# Design review: a minibinder for an AraC family ligand binding domain

The target is an AraC family ligand binding domain-containing protein from Pseudomonadota.

Target sequence: MRAQSIPARHAFPEHAHDWHQVVYAISGALTVTVAGGSFVISPEQAAWLPTGLRHRVGSLLGAEFRSLWISEGAGGDVPFAHPTVFRVSALLKALIVEAAEIDGTEDVDGYTGRVTHLIIDQLRRAEAIEVAPFVRTGIRSF

Starting binder sequence: MFRVLRGEIEVELSDGVIVTARAVMILDLDTGYAIIYLPVEGYEYYTPEVVARLQARAEEYFRRRRETLLEAARR

The two are predicted to dock like this:
Amino acid sequence: MRAQSIPARHAFPEHAHDWHQVVYAISGALTVTVAGGSFVISPEQAAWLPTGLRHRVGSLLGAEFRSLWISEGAGGDVPFAHPTVFRVSALLKALIVEAAEIDGTEDVDGYTGRVTHLIIDQLRRAEAIEVAPFVRTGIRSF
Amino acid sequence: MFRVLRGEIEVELSDGVIVTARAVMILDLDTGYAIIYLPVEGYEYYTPEVVARLQARAEEYFRRRRETLLEAARR
Repeated sequence: MRAQSIPARHAFPEHAHDWHQVVYAISGALTVTVAGGSFVISPEQAAWLPTGLRHRVGSLLGAEFRSLWISEGAGGDVPFAHPTVFRVSALLKALIVEAAEIDGTEDVDGYTGRVTHLIIDQLRRAEAIEVAPFVRTGIRSF
Repeated sequence: MFRVLRGEIEVELSDGVIVTARAVMILDLDTGYAIIYLPVEGYEYYTPEVVARLQARAEEYFRRRRETLLEAARR
């Protein structure tokens, strides 16, 4: 899996997904803008963005990040009902890296399933954190 | 049962340049649960608009394949 990068003072256009999204900062700081404010995400932190939420991702000083989209799964097991910043554990980080590198199309020995279940478990166990004060970018929230 | 799907996600710029990203979906055929990873490379061609389009195309690409695989699994 390759990291995405955002040049300094640059932001993606606003959009919404039919998927939950996790945006995880590898280096630099990310700004996620939603209605009514912004979150700042530092390295080793991630933002949970529920389905249907209009948002923008940007960075004042540049950043590298990973983006995961997670379906509304059977059972409705989401870690957070609203936009939330959480700490990425060393285990979750390692699982995300491993999942992106799994070879093959079939889960013959159950390995892919075990990695995936642990990612979900780690998200459910994620510890919400208080984020830095709202950061205004050159792009205003709507 | 889980499946791993890989796809090359493309957008065409106004000058005809093709921008690609390799993306991965992990799908549980039993529940329909899925995780999509979208790495982006080649920063010299990637504006925020291009990245957003890559994300949208990846969502569409995997949504269709997810639907197809889940339908096949129900038989």

All structures and outcomes here are computational predictions, and none has been checked by experiment.

## Trial 1: Y33E

Y33E, in the binder's third strand, was predicted to leave its hold on the target looser than that of the starting design. An aromatic ring gave way to a negative charge, but neither version had a reliable pose from which to explain the loss. The mutation was dropped.

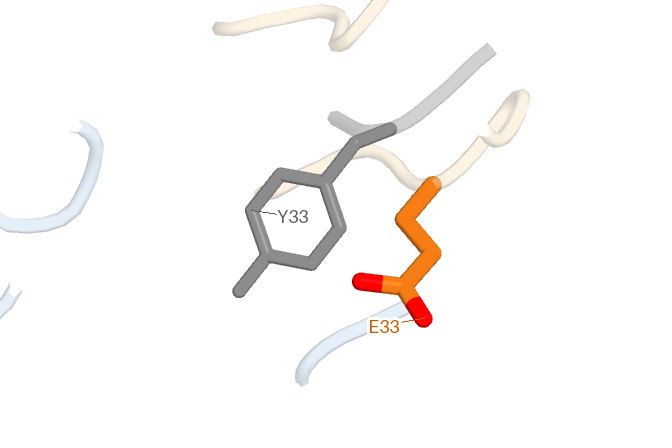
Y33E, with the old binder overlaid on the new pose, the old side chain gray and the new one orange; target residues are blue in close-ups, but none is near enough to appear here. Here and below, any dashes link polar atoms that lie close in one sampled model; the text follows the consensus of the predictions, so the two can differ.

## Trial 2: F2W

Against the starting design, the F2W variant roughly tied on predicted affinity. The larger ring in the binder's first strand did not settle how the proteins met, and F2 was retained.

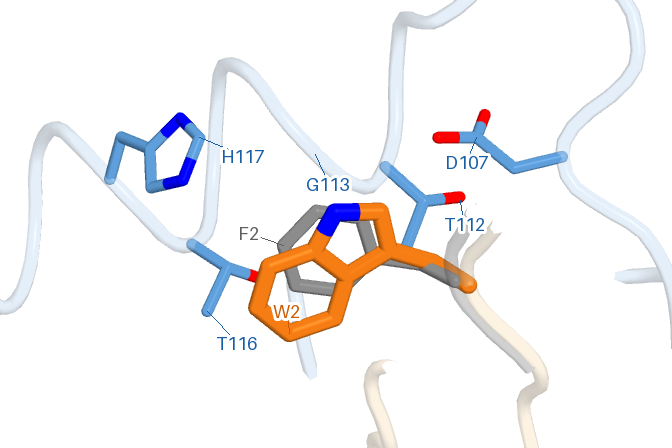
F2W with target D107, T112, G113, T116 and H117.

## Trial 3: P48R and E49K

For P48R with E49K, the computed call was worse than the start. Both put positive charge into the binder's helix, and one removed a rigid proline. With the pose still uncertain, no contact could be blamed, and neither mutation was kept.

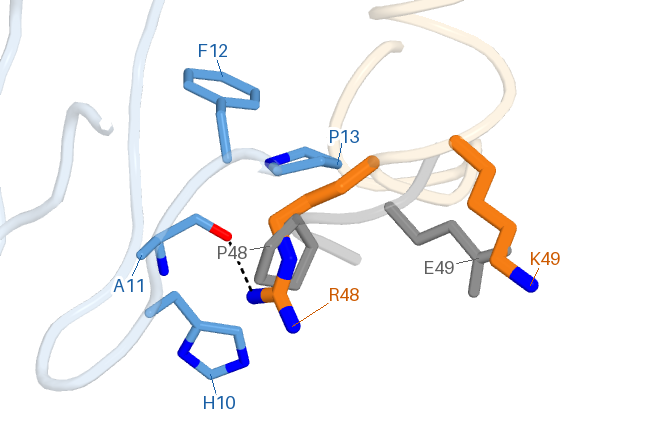
P48R and E49K with target H10, A11, F12 and P13.

## Trial 4: L38I and R66N

Together, L38I and R66N were expected to weaken the complex relative to the start. One moved a side-chain branch in the binder's third strand, and the other removed a charge from its helix. No dependable interface emerged, and the pair was discarded.

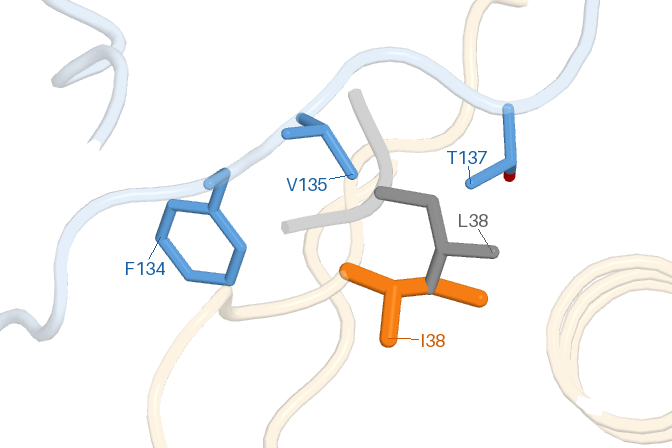
L38I, with the old binder overlaid on the new pose, and target F134, V135 and T137.

## Trial 5: R22D

R22D left the binder's modelled hold looser than at the start. It reversed a charge in the second strand, but the binder's placement remained too uncertain to suggest a cause. R22 stayed.

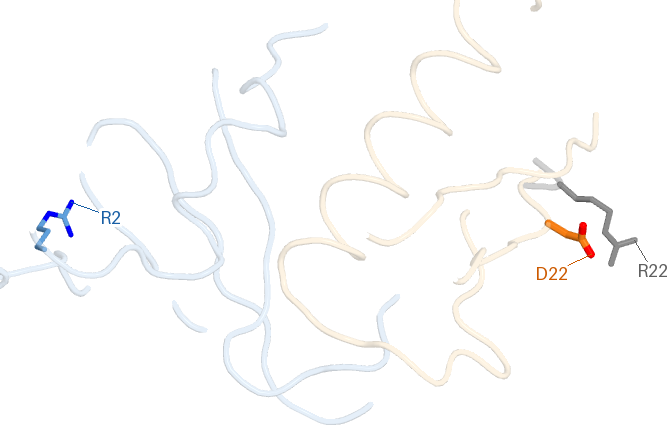
R22D with target R2.

## Trial 6: Y33E and E59D

Against the starting design, the variant with Y33E and E59D lost on predicted affinity. Shortening an acidic side chain in the binder's helix did not rescue the glutamate in its third strand. The pose was again unresolved, and both mutations were set aside.

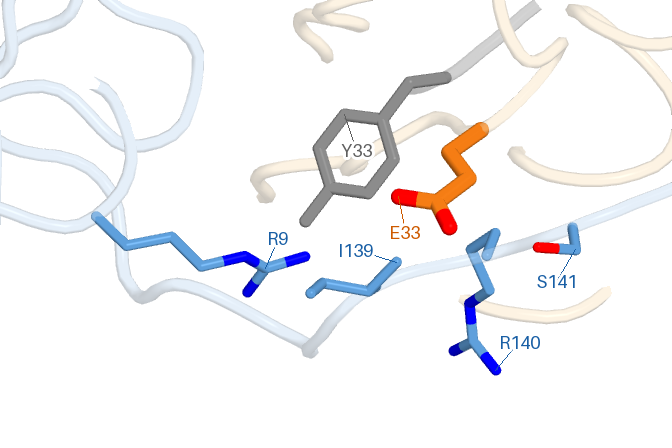
Y33E, with the old binder overlaid on the new pose, and target R9, I139, R140 and S141.

## Trial 7: V24K

For V24K, the computed call was better than the start, and a credible pose appeared. The new lysine, in the binder's second strand, hydrogen-bonded to the backbone of target A99, A100 and I102 and rested against A100.

These target residues lie where a helix runs into a loop. Such helix ends expose carbonyl oxygens, which suit a positively charged amine and which valine's side chain cannot hydrogen-bond to. Capping them plausibly anchored the binder. The V24K variant became the best design so far.

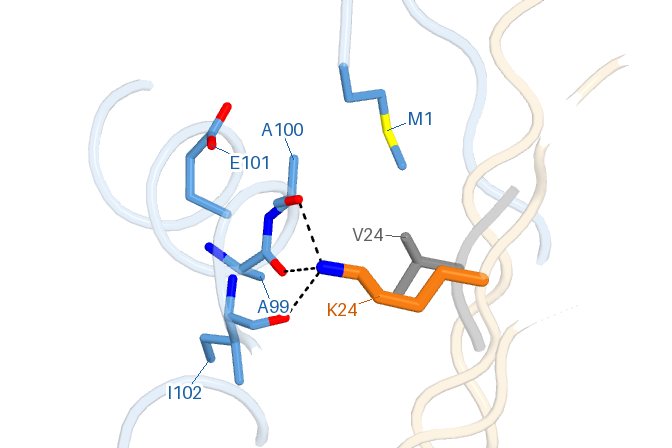
V24K with target M1, A99, A100, E101 and I102.

## Trial 8: Y33N and I36L

Y33N and I36L, both in the binder's third strand, were expected to strengthen the complex over the best design so far. Binder Y33 had lain against target E72 and G73, hydrogen-bonding to R124 and the backbone of D77. The shorter N33 instead sat against target G73 and A74 and bonded to the A74 backbone. Binder L36 preserved the isoleucine's contacts with target W19 and W69, including backbone pairing with W69.

Elsewhere, binder R3 reached target T105 and E106, while binder T31 and G32 lost backbone bonds. A small neutral amide may suit position 33, though the two mutations' effects could not be separated. Both were carried forward.

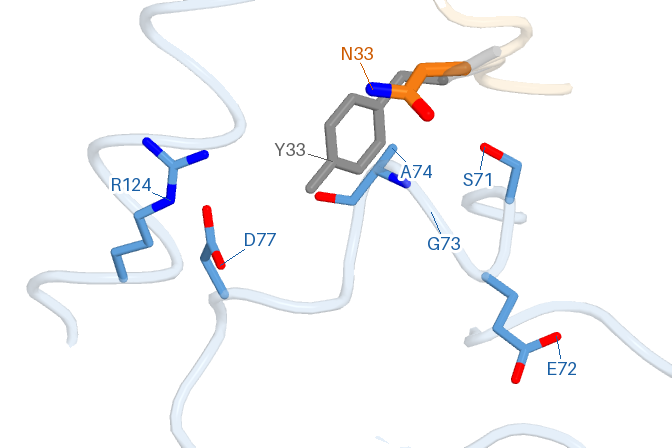
Y33N with target S71, E72, G73, A74, D77 and R124.

## Trial 9: P39N

P39N left the predicted hold far looser than in the best design so far. The proline, in the binder's third strand, had only grazed target Q4, and the asparagine found no lasting partner. Binder V40 and Y43 lost contact with target M1 and S5, and binder K24 no longer rested on target A100.

In this sequence, proline may have helped by restraining the backbone and positioning its neighbours. The mutation was not adopted.

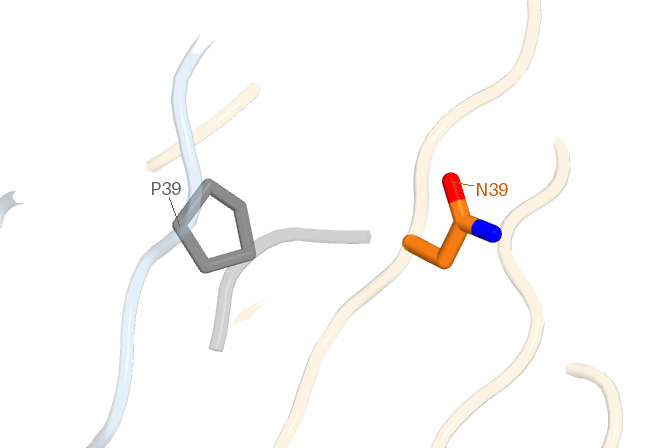
P39N, with the old binder overlaid on the new pose and no target residue near enough to draw.

## Trial 10: F2Y, Y37M, P39N and Y43F

Against the best design so far, the variant combining F2Y, Y37M, P39N and Y43F won on predicted affinity. Binder Y2 kept the phenylalanine's backbone pairing with target D107 and its contacts with D107, G113, T116 and H117. It also touched T112 and added a hydrogen bond to H117, a natural role for its hydroxyl. In the third strand, binder M37 covered the same largely nonpolar patch as the tyrosine had: target M1, L68, A99 and A100.

Binder N39 now lay against target M1 and bonded to the backbone of target R2. In the loop beyond, binder position 43 moved from target S5 to I6, P7 and F12, a hydrophobic surface suited to phenylalanine.

All four mutations were kept, though none could be credited individually. Since P39N alone had fared so poorly, its effect appeared to depend on the accompanying mutations.

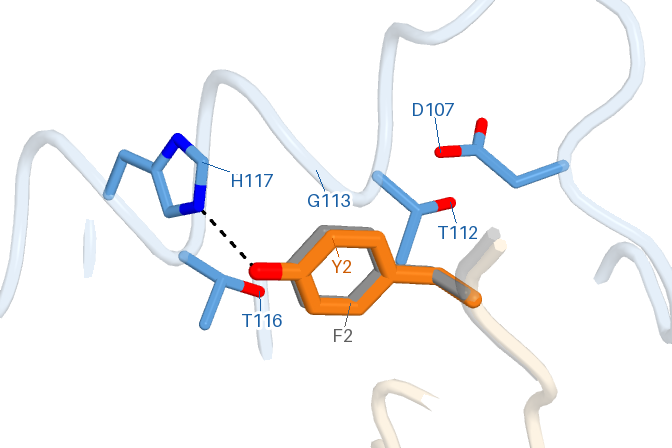
F2Y with target D107, T112, G113, T116 and H117.

## Trial 11: R3K and N39E

For R3K with N39E, the computed call was worse than the best design so far. In the binder's first strand, R3 had only brushed target T105 and E106, whereas K3 formed a salt bridge with E106. Binder E39, however, lost the asparagine's contact with target M1 and its bond to the R2 backbone. The pose shifted, and binder M37 also left target M1.

Losing the grip on the target's N-terminus may have outweighed the salt bridge, although neither mutation was tried alone. Both were dropped.

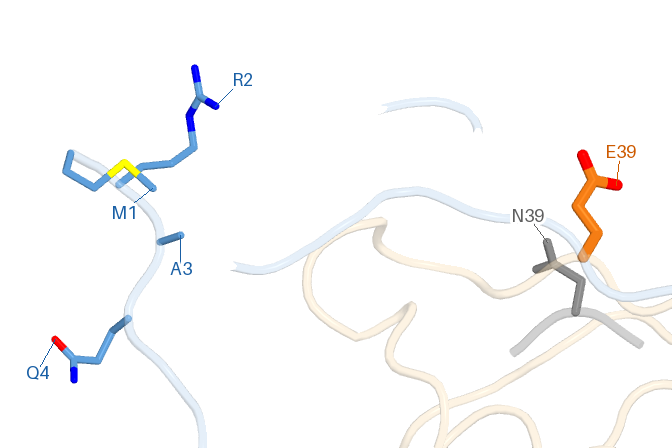
N39E with target M1, R2, A3 and Q4.

## Trial 12: Y2L and M37V

Y2L and M37V were expected to weaken the complex greatly relative to the best design so far. Binder L2 still touched target D107 and T112, but lost the backbone pairing with D107 and all contact with G113, T116 and H117. Binder V37 retained target L68 and A100 while losing M1 and A99. The binder moved, and its N33 and N39 lost their bonds to the target backbone.

Both replacements were smaller and probably too short to span their patches. Neither was retained.

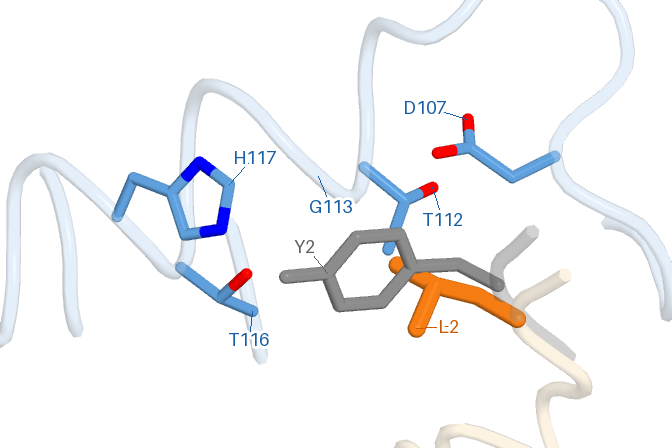
Y2L with target D107, T112, G113, T116 and H117.

## Trial 13: A23G

A23G left the modelled hold tighter than in the best design so far. This second-strand binder position made only glancing contact with target M1, before and after, so its own contacts did not explain the gain. Elsewhere, binder R3, L38 and V40 gained packing against target E106, W69 and F12, respectively. Removing the methyl group may have let the strands settle differently. A23G was carried forward.

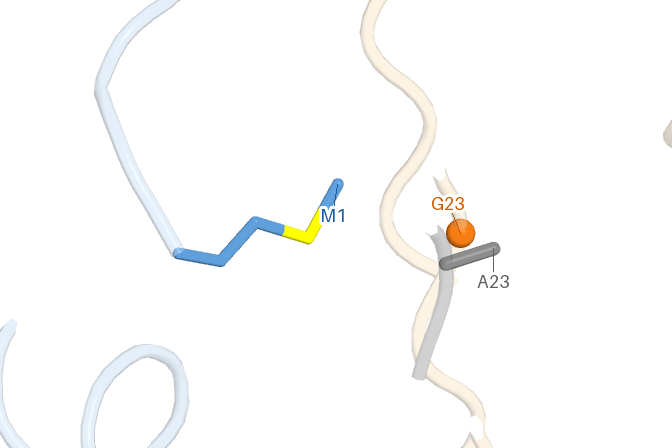
A23G with target M1.

## Trial 14: R6M, A34L, E44R and Q55R

Against the best design so far, the variant with R6M, A34L, E44R and Q55R lost heavily on predicted affinity. Binder R6, in the first strand, had hydrogen-bonded to the backbone of target I102 and D103; methionine could not replace those bonds and made no stable contact. Binder L34 kept the alanine's contacts with target W19 and S71.

The pose shifted. Binder loop position 44 moved from target P7 to S59, G62 and A63, and helix position 55 moved from target F12 to Q21, H55 and W69. The new contacts apparently did not compensate for those lost, but no single cause was isolated. The whole set was discarded.

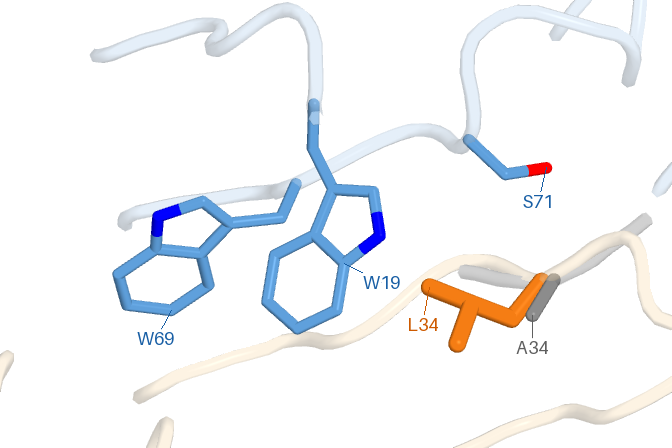
A34L with target W19, W69 and S71.

## Trial 15: V40I and E44P

For V40I with E44P, the computed call was no real difference from the best design so far. At the end of the binder's third strand, I40 kept the valine's backbone bond to target Q4 and its packing against F12. Binder P44 lost the glutamate's contact with target P7, suggesting that this contact mattered little. Neither mutation was taken up.

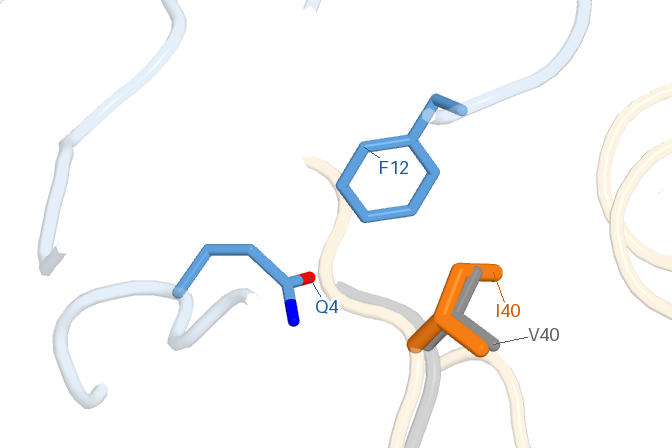
V40I with target Q4 and F12.

## Trial 16: Y2M, R3A, F43L and A52V

Y2M, R3A, F43L and A52V were expected to weaken the complex sharply relative to the best design so far. Binder M2 lost target H117 and the backbone pairing with D107. Binder A3 could not maintain the salt bridge that R3 had by then formed with target E106, and neighbouring V4 lost its backbone pairing with target T105. Binder L43 kept target F12 but no longer reached I6, P7 or H10. In the binder's helix, V52 touched target P13 as alanine had.

A loosened first strand and reduced loop packing probably both contributed. None of these mutations was kept.

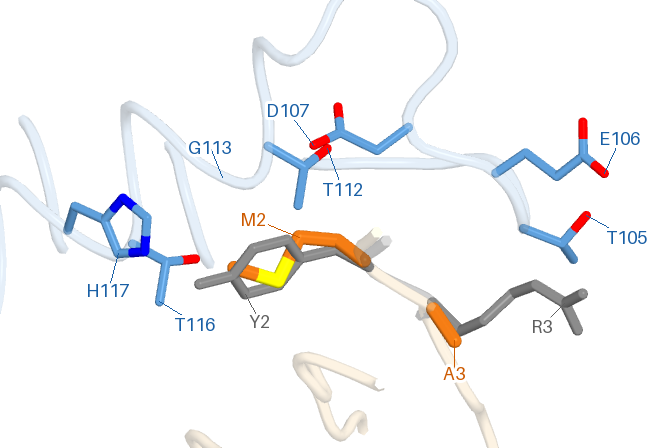
Y2M and R3A with target T105, E106, D107, T112, G113, T116 and H117.

## The resulting design

The best design overall came from trial 13 and carried F2Y, A23G, V24K, Y33N, I36L, Y37M, P39N and Y43F. It had a confidently modelled interface and was predicted to bind far better than the start.

Final binder sequence: MYRVLRGEIEVELSDGVIVTARGKMILDLDTGNAILMLNVEGFEYYTPEVVARLQARAEEYFRRRRETLLEAARR

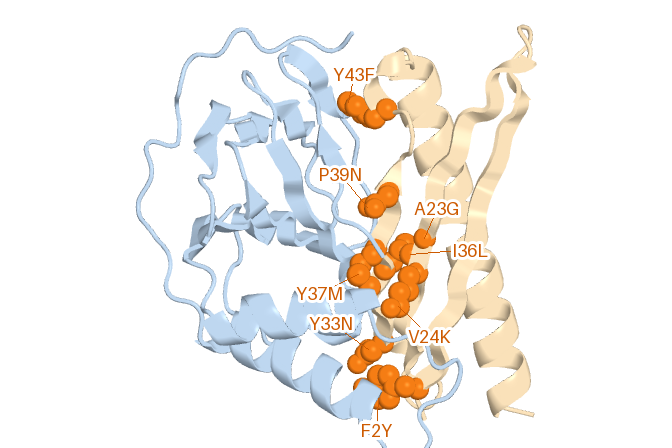
The whole final complex, with the target pale blue, the binder pale orange and side chains that differ from the start shown as orange spheres.

## What this target wants from a binder

The predictions favored lysine at binder position 24, bonding to the target's helix end at A99, A100 and I102, and glycine beside it at 23. Only these gains came from single mutations, so the other preferences were less certain.

The favored interface used backbone pairing, from binder positions 2 and 4 to target D107 and T105, and from 34 and 36 to target S71 and W69. In the binder's first strand, the models favored tyrosine at 2 to reach target H117, a positive side chain at 3 for target E106, and arginine at 6 for the backbone of target I102 and D103. They also favored binder leucine at 36 against target W19 and W69, a long side chain such as methionine at 37, and an aromatic ring at 43 near target F12. Asparagine suited binder positions 33 and 39, the latter only alongside the other trial 10 mutations.

The predictions argued against glutamate at binder position 33 or 39, and against combinations that shrank the side chains at 2, 37 or 43 or removed the positive charge at 3 or 6.